How can a small protein hold on to a surface that mixes greasy side chains, charged groups and a β-strand whose backbone offers hydrogen bonds? It must cover the nonpolar patches while giving a partner to each polar group it takes away from water. The target here is an acetyltransferase from Bacillales, possibly one domain of it, and the binder is an 82-residue minibinder. All structures and binding effects below are computed, not measured in a laboratory.

Target sequence: MTLYHDAGWWPGRDKDGILKLLSFSIAIGAWDDNTLVGFSRAISDGVFRAYLEDVVVLSSYRDKGIGKLMIERLLDELKDIDVISLICSEDLAGFYKETRFKKTKQIVMHYKKE

Starting binder: HNLDPSVKLYIIRVRREGDRVVVLVKVPEPMSPERILSGAESLRAKVREDADYYRANGVDVEAFDASLEELMALLREAIAQQ

Predicted complex (target, then binder):
């Protein structure tokens, strides 16, 4: 079921054998016993870029620092990635600045498929 | 505010290796893909139920829902490969 515990890599295989041309994601969950109470994910090529998606914490668990600790732990997991970016509402800019993110002058543009 | 000692953080890496799905979990204690899947389903349902709250708090609810569904789909595939 779980193939490898506590290993940052797959025993008996080199990193090239594990890093194939596939989507690569790293998730973090916060668990209170058997309940998943927080979740976030980063999408990355494993080397050059990572994009941190929204951090979600159950409303009943708000204001307990769970979101910040999840971000910090996920960023530690991504420490070898050259550039880590996120997209957030203006309301959250102050929150992310406390985690070493810096607002830039760049804007987000989405490709409209329809 | 300090993290509640009962709340534990789990790192989950999921990737496709050829025709297989590989799940690597860094955990303070064992956690099965089935338990992760069940937790994700519950969280997704709760966020959907209270979507206006999460949108008001800056969450792109549709994107989050898709992210959980992607993880759940990979977990189901990994479980089926056992």
């Amino acid at each position: 079921m779980t193939l490898y515990h506590d290993a940052g890599w797959w025993p008996g295989r080199d990193k090239d054998g594990i890093l194939k041309l596939l989507s690569f994601s790293i998730a973090i969950g916060a668990w209170d016993d058997n309940t998943l109470v927080g979740f976030s994910r980063a999408i990355s090529d494993g080397v050059f870029r990572a994009y941190l998606e929204d951090v979600v914490v159950l409303s009943s668990y708000r204001d307990k620092g769970i979101g910040k600790l999840m971000i910090e732990r996920l960023l530690d997991e991504l420490k070898d990635i050259d550039v880590i970016s996120l997209i957030c509402s203006e309301d959250l800019a102050g929150f992310y600045k406390e985690t070493r993110f810096k607002k830039t002058k760049q804007i987000v543009m989405h490709y409209k498929k329809e | 505010h300090n993290l509640d000692p009962s709340v534990k953080l789990y790192i989950i890496r999921v990737r496709r290796e050829g025709d297989r799905v590989v799940v690597l979990v860094k955990v303070p204690e064992p956690m099965s893909p089935e338990r992760i899947l069940s937790g994700a389903e519950s969280l997704r349902a709760k966020v959907r139920e209270d979507a206006d709250y999460y949108r008001a708090n800056g969450v792109d609810v549709e994107a989050f829902d898709a992210s959980l569904e992607e993880l759940m789909a990979l977990l189901r595939e990994a479980i089926a490969q056992q």

Each step mutates the current lead, the best binder so far.

Step 1. Binder Ser32 and Glu34 make no lasting target contact, while Ser67 hydrogen-bonds to target Arg41 and Glu53. How does Ser32Leu/Glu34Val/Ser67Arg affect complex formation?

Prediction: It is strongly disfavoured, and no reliable bound arrangement emerges. An arginine beside target Arg41 could bring crowding and repulsion, though the three mutations are not separated.

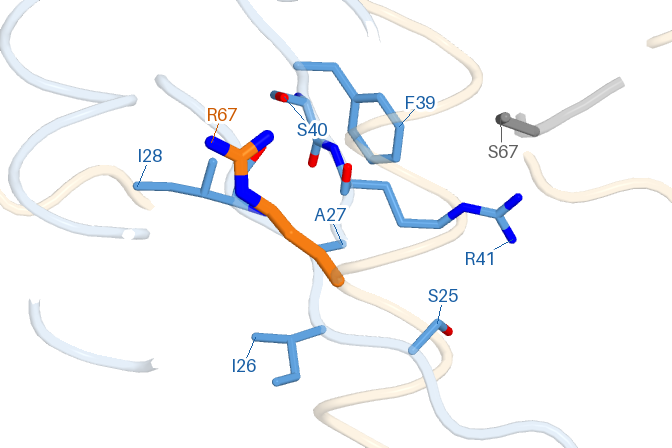
Ser67Arg near target Phe39 and Arg41, with the old side chain gray, the new one orange and target residues blue. The close-ups each come from a single predicted structure, whose polar contacts are dashed; the discussion ignores those that don't recur across predictions.

Step 2. Binder Lys46 rests on target Leu58, Leu68 touches target Phe39, and Glu70 forms a salt bridge with target Arg41. What is the binding consequence of Lys46Gly/Leu68Met/Glu70Met?

Prediction: None. Met68 keeps its contact, Gly46 only grazes its partner and the salt bridge disappears. The binder shifts and gains hydrogen bonds to target Val57 and Ser59, which may compensate. The current lead stays.

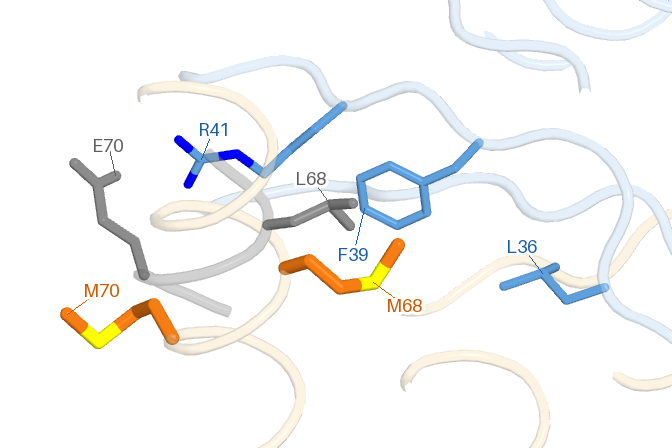
Glu70Met and Leu68Met with target Leu36, Phe39 and Arg41.

Step 3. Binder Val7 touches target Ala30 and Asp32. Tyr10 pairs its backbone with target Gly29 and, like binder Met31, lies against target Trp31. Does Val7Lys/Tyr10Asn/Met31Glu compromise recognition?

Prediction: Yes, severely, leaving no trustworthy model of the complex. Three more polar side chains probably strip away nonpolar contact, but this step cannot apportion the loss.

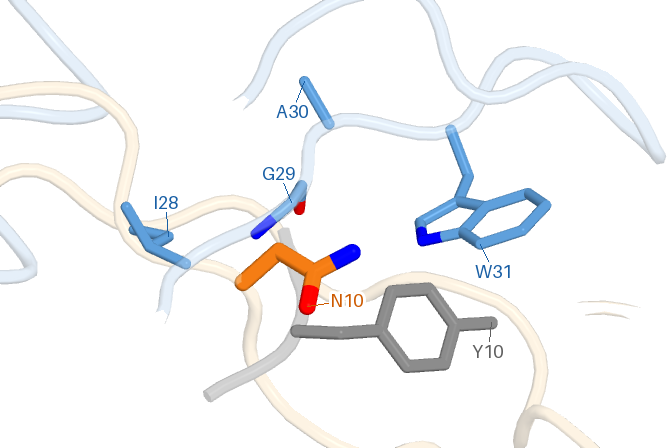
Tyr10Asn with target Gly29, Ala30 and Trp31.

Step 4. Glu34, in the binder's first helix, has no regular target partner. Would Glu34Lys be preferred over the current lead?

Prediction: No, neither is expected to bind better. Lysine finds no partner either, which probably explains why reversing the charge matters so little.

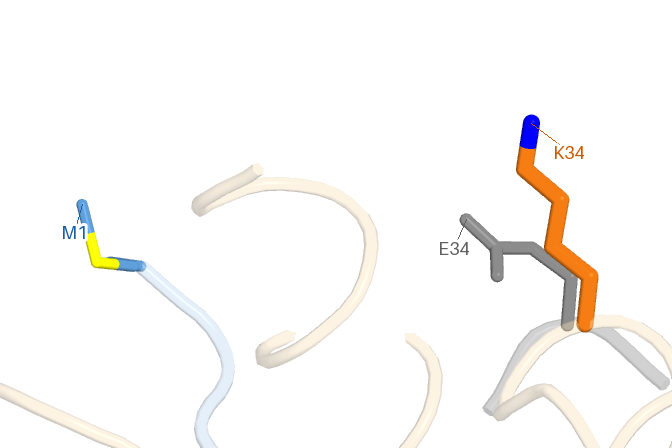
Glu34Lys with target Met1.

Step 5. Binder Ile11 sits among target Ile28, Arg73, Leu74 and Glu77. In the binder's second helix, Tyr53 and Tyr54 contact target Ser59, and Tyr54 also covers target Val56. Does Ile11Gln/Tyr53Glu/Tyr54Lys strengthen or weaken binding?

Prediction: It weakens binding. Gln11 touches target Ile26 and Glu77, Glu53 forms a salt bridge with target Arg62, and Lys54 hydrogen-bonds to target Val57 and Ser59. These polar links may not repay the combined loss of nonpolar surface.

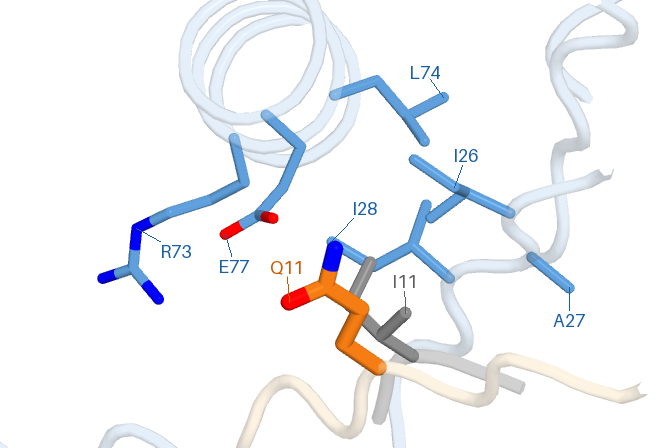
Ile11Gln among target Ile26, Ile28, Arg73, Leu74 and Glu77.

Step 6. Binder Val7 lies in a loop against target Ala30 and Asp32. Is Val7Ile tolerated without loss of affinity?

Prediction: Yes, computed affinity is about unchanged. Isoleucine reaches target Tyr61 and Ile66 but leaves Ala30, apparently an even trade, and valine stays.

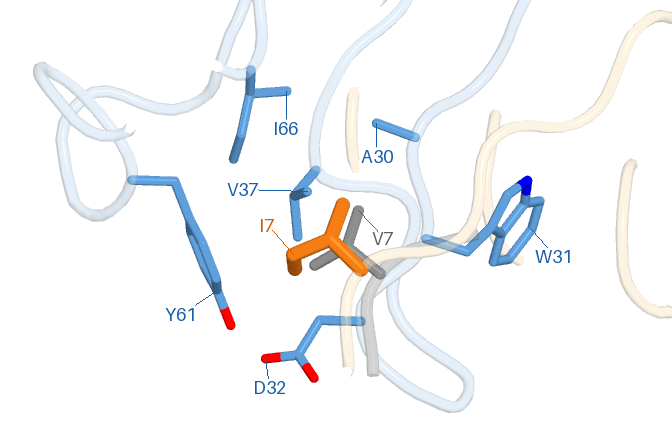
Val7Ile with target Ala30, Asp32, Tyr61 and Ile66.

Step 7. Pro33, early in the binder's first helix, has no persistent target contact. How does Pro33Leu affect complex formation?

Prediction: It is favoured, and this variant becomes the current lead. Leu33 also stays off the target. Elsewhere, binder Val7 gains target Ile66 and binder Arg35 loses a hydrogen bond to target Asp33. These contacts do not readily explain the gain.

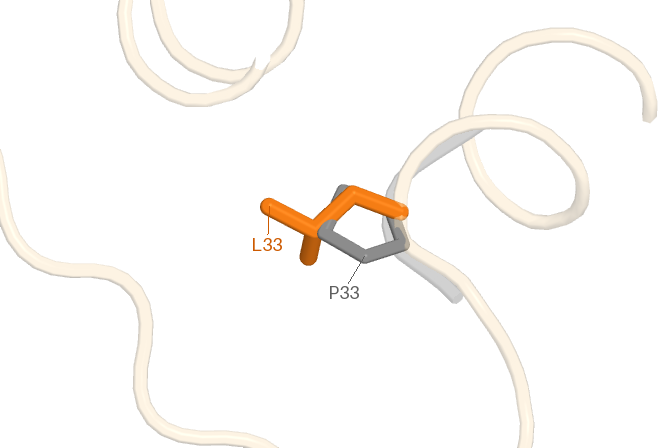
Pro33Leu, with no target residue near enough to draw.

Step 8. Tyr10, on the binder's first strand, pairs with the backbone of target Gly29 and leans on target Trp31. What is the binding consequence of Tyr10Asn?

Prediction: Decline. The drop is large, and the binder can no longer be placed reliably. Asparagine could make the same backbone bonds, so the missing aromatic ring is a likely cause, perhaps along with asparagine's lower preference for strands.

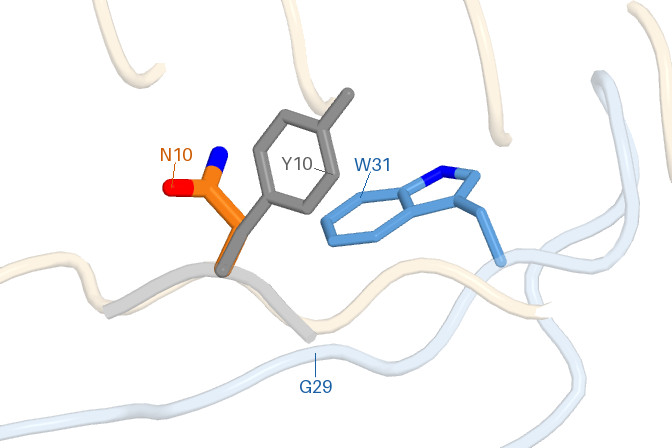
Tyr10Asn beside target Gly29 and Trp31.

Step 9. Binder Val7 now touches target Asp32 and Ile66. Does Val7Met compromise recognition?

Prediction: No, recognition is essentially unaffected, and the current lead stays. Methionine adds target Trp31 and Tyr61, but as with isoleucine, longer reach from this loop seems to buy little.

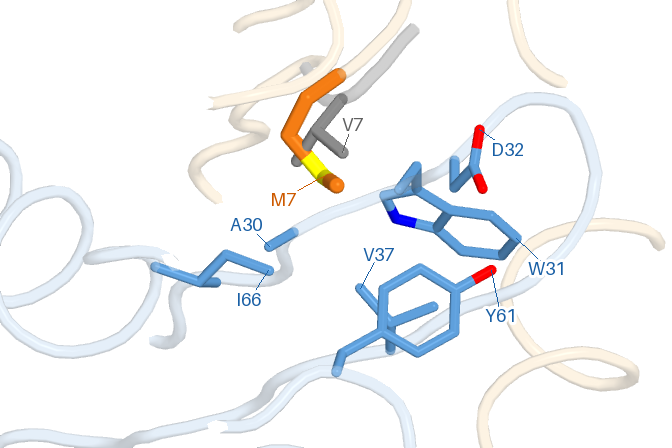
Val7Met with target Trp31, Asp32, Tyr61 and Ile66.

Step 10. Binder Ser6 hydrogen-bonds to target Asp32, Ile11 touches target Ile28, Arg73 and Glu77, and the Asp60 backbone bonds to target Asp54. Would Ser6Asn/Ile11Thr/Asp60Phe be preferred over the current lead?

Prediction: No, the current lead is expected to bind better. Asn6 loses the hydrogen bond and Thr11 loses target Arg73, while Phe60 keeps the backbone bond. The lost contacts or the bulky ring in a loop could contribute, but none is isolated here.

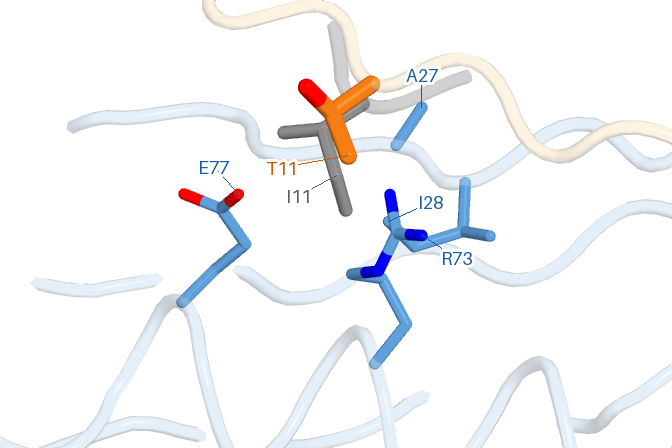
Ile11Thr with target Ile28, Arg73 and Glu77.

Step 11. Binder Val27 has no lasting target contact, Ala40 just brushes target Leu36, and Glu70 pairs with target Arg41. Does Val27Ser/Ala40Leu/Glu70Gln strengthen or weaken binding?

Prediction: It strengthens binding, and all three mutations enter the current lead. Leu40 covers target Leu36 and Phe39, Gln70 hydrogen-bonds to target Arg41, and Ser27 has no partner. The binder shifts, and its Val14 pairs with the backbone of target Ser25. Fuller nonpolar packing and longer strand pairing are plausible reasons, though no single mutation can take the credit.

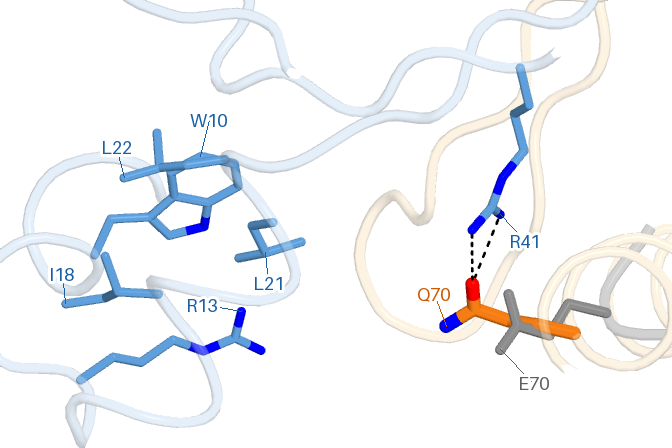
Glu70Gln with target Trp10, Arg13 and Arg41.

Step 12. Binder Ile11 touches target Ile26, Ile28, Arg73 and Glu77. Binder Arg35 hydrogen-bonds to target Asn34, and Asp65 has no partner. Is Ile11Thr/Arg35Glu/Asp65Ser tolerated without loss of affinity?

Prediction: Yes, modelled affinity stays about level, and the current lead is kept. Thr11 lets go of target Arg73, Glu35 merely skims target Trp31, and Ser65 remains free. The lost contacts appear dispensable, or are offset by gains such as binder Leu9 reaching target Met70.

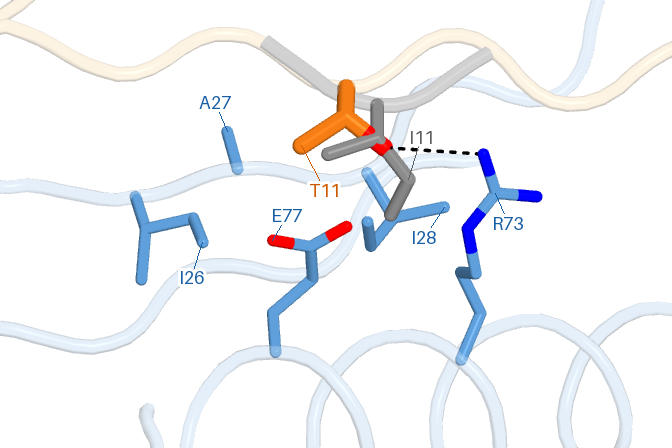
Ile11Thr with target Ile26, Ile28, Arg73 and Glu77.

Step 13. Gln70, in the binder's third helix, hydrogen-bonds to target Arg41. How does Gln70Glu affect complex formation?

Prediction: It is about unaffected, so glutamine stays. The salt bridge returns without benefit, suggesting that the gain in step 11 comes from binder position 27, position 40 or both.

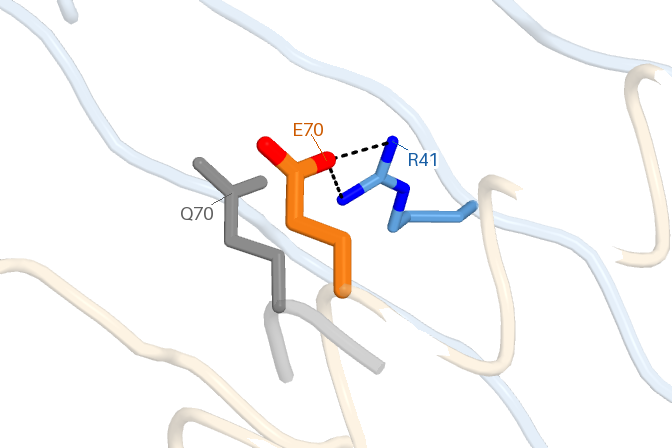
Gln70Glu beside target Arg41.

Step 14. Glu17, on the binder's first strand, now has no stable target contact. What is the binding consequence of Glu17Arg?

Prediction: None. Arginine also goes unpartnered, so charge seems unimportant here, and the mutation is dropped.

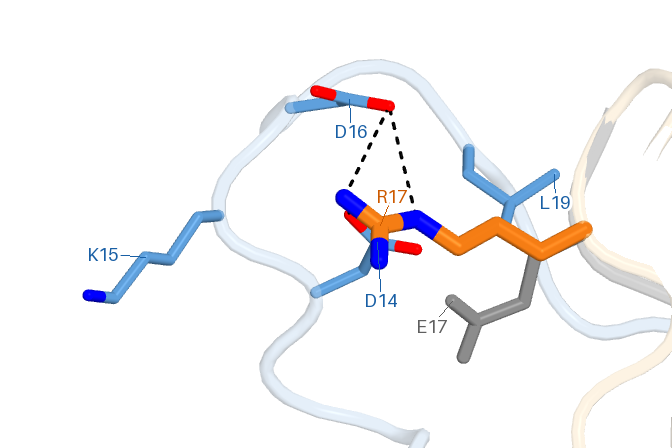
Glu17Arg with target Asp14, Lys15, Asp16 and Leu19.

Step 15. Binder Ser27 sits in a loop without a regular target partner. Does Ser27Gly compromise recognition?

Prediction: No, recognition improves, and Gly27 joins the current lead. It makes no lasting contact itself, although binder Arg13 settles back against target Glu77. Glycine's backbone freedom may ease the loop, but the contacts do not establish this.

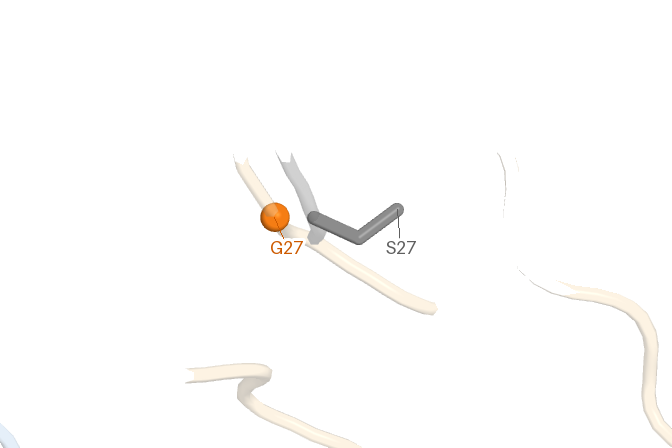
Ser27Gly, with no target residue near enough to draw.

Step 16. Binder Ile12 pairs its backbone with target Ala27. Would Ile12Phe be preferred over the current lead?

Prediction: No, neither is expected to bind better. Phe12 keeps the pairing and lays its ring on target Ala27 and Phe39. Binder Arg13 loses its packing against target Glu77, and binder Gln70 its bond to target Arg41, perhaps cancelling the benefit.

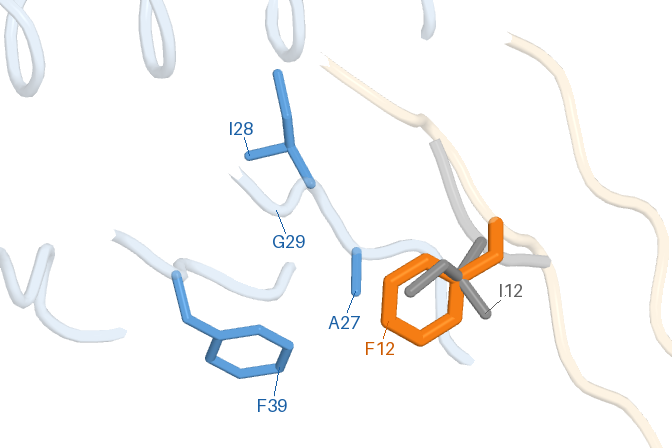
Ile12Phe with target Ala27 and Phe39.

Step 17. Binder Leu9 nestles among target Ile28, Ala30, Leu69 and Arg73. Binder Tyr10 engages target Gly29 and Trp31, and Ile12 pairs with target Ala27. Does Leu9Pro/Tyr10Arg/Ile12Phe strengthen or weaken binding?

Prediction: It weakens binding. Pro9 loses target Ile28 and Ala30, while Arg10 and Phe12 keep their backbone bonds and touch target Trp31. Binder Val14 no longer pairs with target Ser25. Since Ile12Phe alone is neutral, suspicion falls on proline, which suits strands poorly, or on the loss of tyrosine.

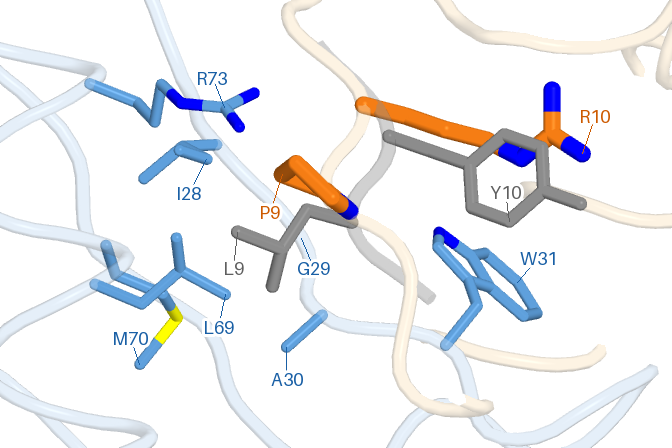
Leu9Pro and Tyr10Arg with target Ile28, Ala30, Trp31, Leu69 and Arg73.

Step 18. Binder Ile11 contacts target Ile28, Arg73, Leu74 and Glu77. Is Ile11Thr alone tolerated without loss of affinity?

Prediction: Yes, computed affinity is about the same, and isoleucine stays. Threonine exchanges target Arg73 and Leu74 for Ile26, and its β-branched shape probably preserves the strand. This points toward the other mutations in step 10, although the current lead has since changed.

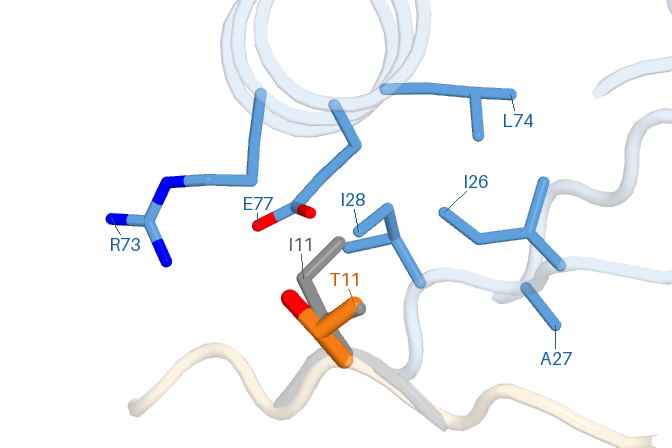
Ile11Thr among target Ile26, Ile28, Arg73, Leu74 and Glu77.

Step 19. Ile36, in the binder's first helix, rests on target Trp31. How does Ile36Leu affect complex formation?

Prediction: It is about unaffected, and the mutation is not kept. Leucine covers the same ring, presumably as well as its isomer does. Added contacts elsewhere, with target Met1, Tyr4 and Ala27, bring no evident advantage.

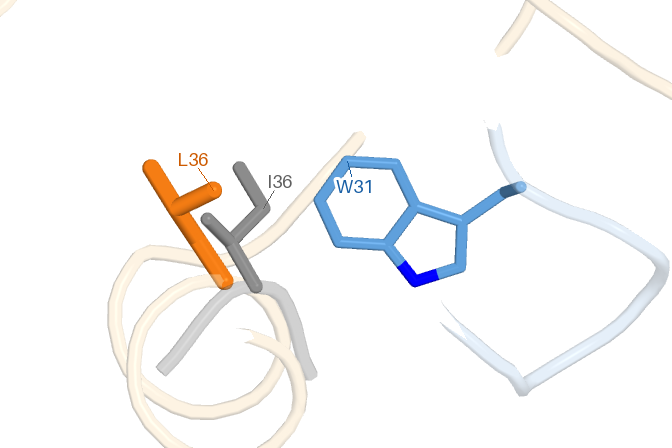
Ile36Leu beside target Trp31.

The best design overall carries Val27Gly/Pro33Leu/Ala40Leu/Glu70Gln and is predicted to bind far better than the start, with a confidently modelled interface.

Final binder: HNLDPSVKLYIIRVRREGDRVVVLVKGPEPMSLERILSGLESLRAKVREDADYYRANGVDVEAFDASLEQLMALLREAIAQQ

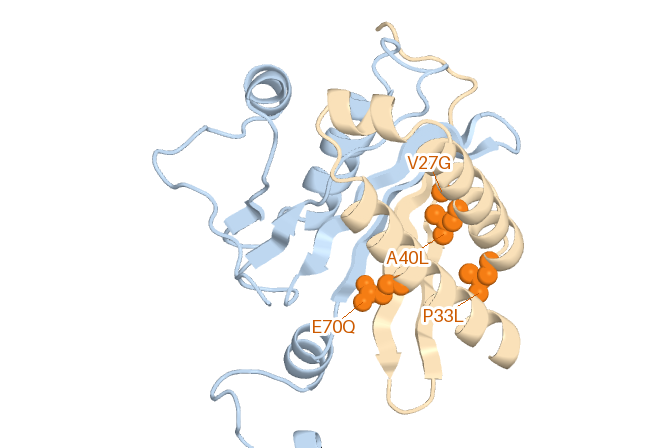
The final complex, with the target pale blue, the binder pale orange and side chains that differ from the start as orange spheres.

The predictions favour a binder strand whose residues 8, 10, 12 and 14 pair with the backbone of target Trp31, Gly29, Ala27 and Ser25. The clearest side-chain preference is binder Tyr10 against target Trp31, which binder Met31 and Ile36 also cover. On the strand's other face, Leu9 and a β-branched residue at 11 meet target Ile28 and the neighbouring helix.

From the binder's helices, the favoured design puts nonpolar Leu40, Leu43, Phe64, Leu68 and Leu71 around target Phe39, tyrosines 53 and 54 near target Val56 and Ser59, and small, polar Ser67 beside target Arg41 and Glu53. Support for these comes only from modelled contacts and combined mutations. Binder Gly27 and Leu33 each improve predicted binding without lasting target contact.

Extra bulk at binder positions 7 and 12, or altered charge at 17, 34 and 70, brings no predicted gain. The predictions argue most directly against asparagine at binder position 10 and, less certainly, against proline at 9, arginine at 67 and charged replacements for the tyrosines at 53 and 54.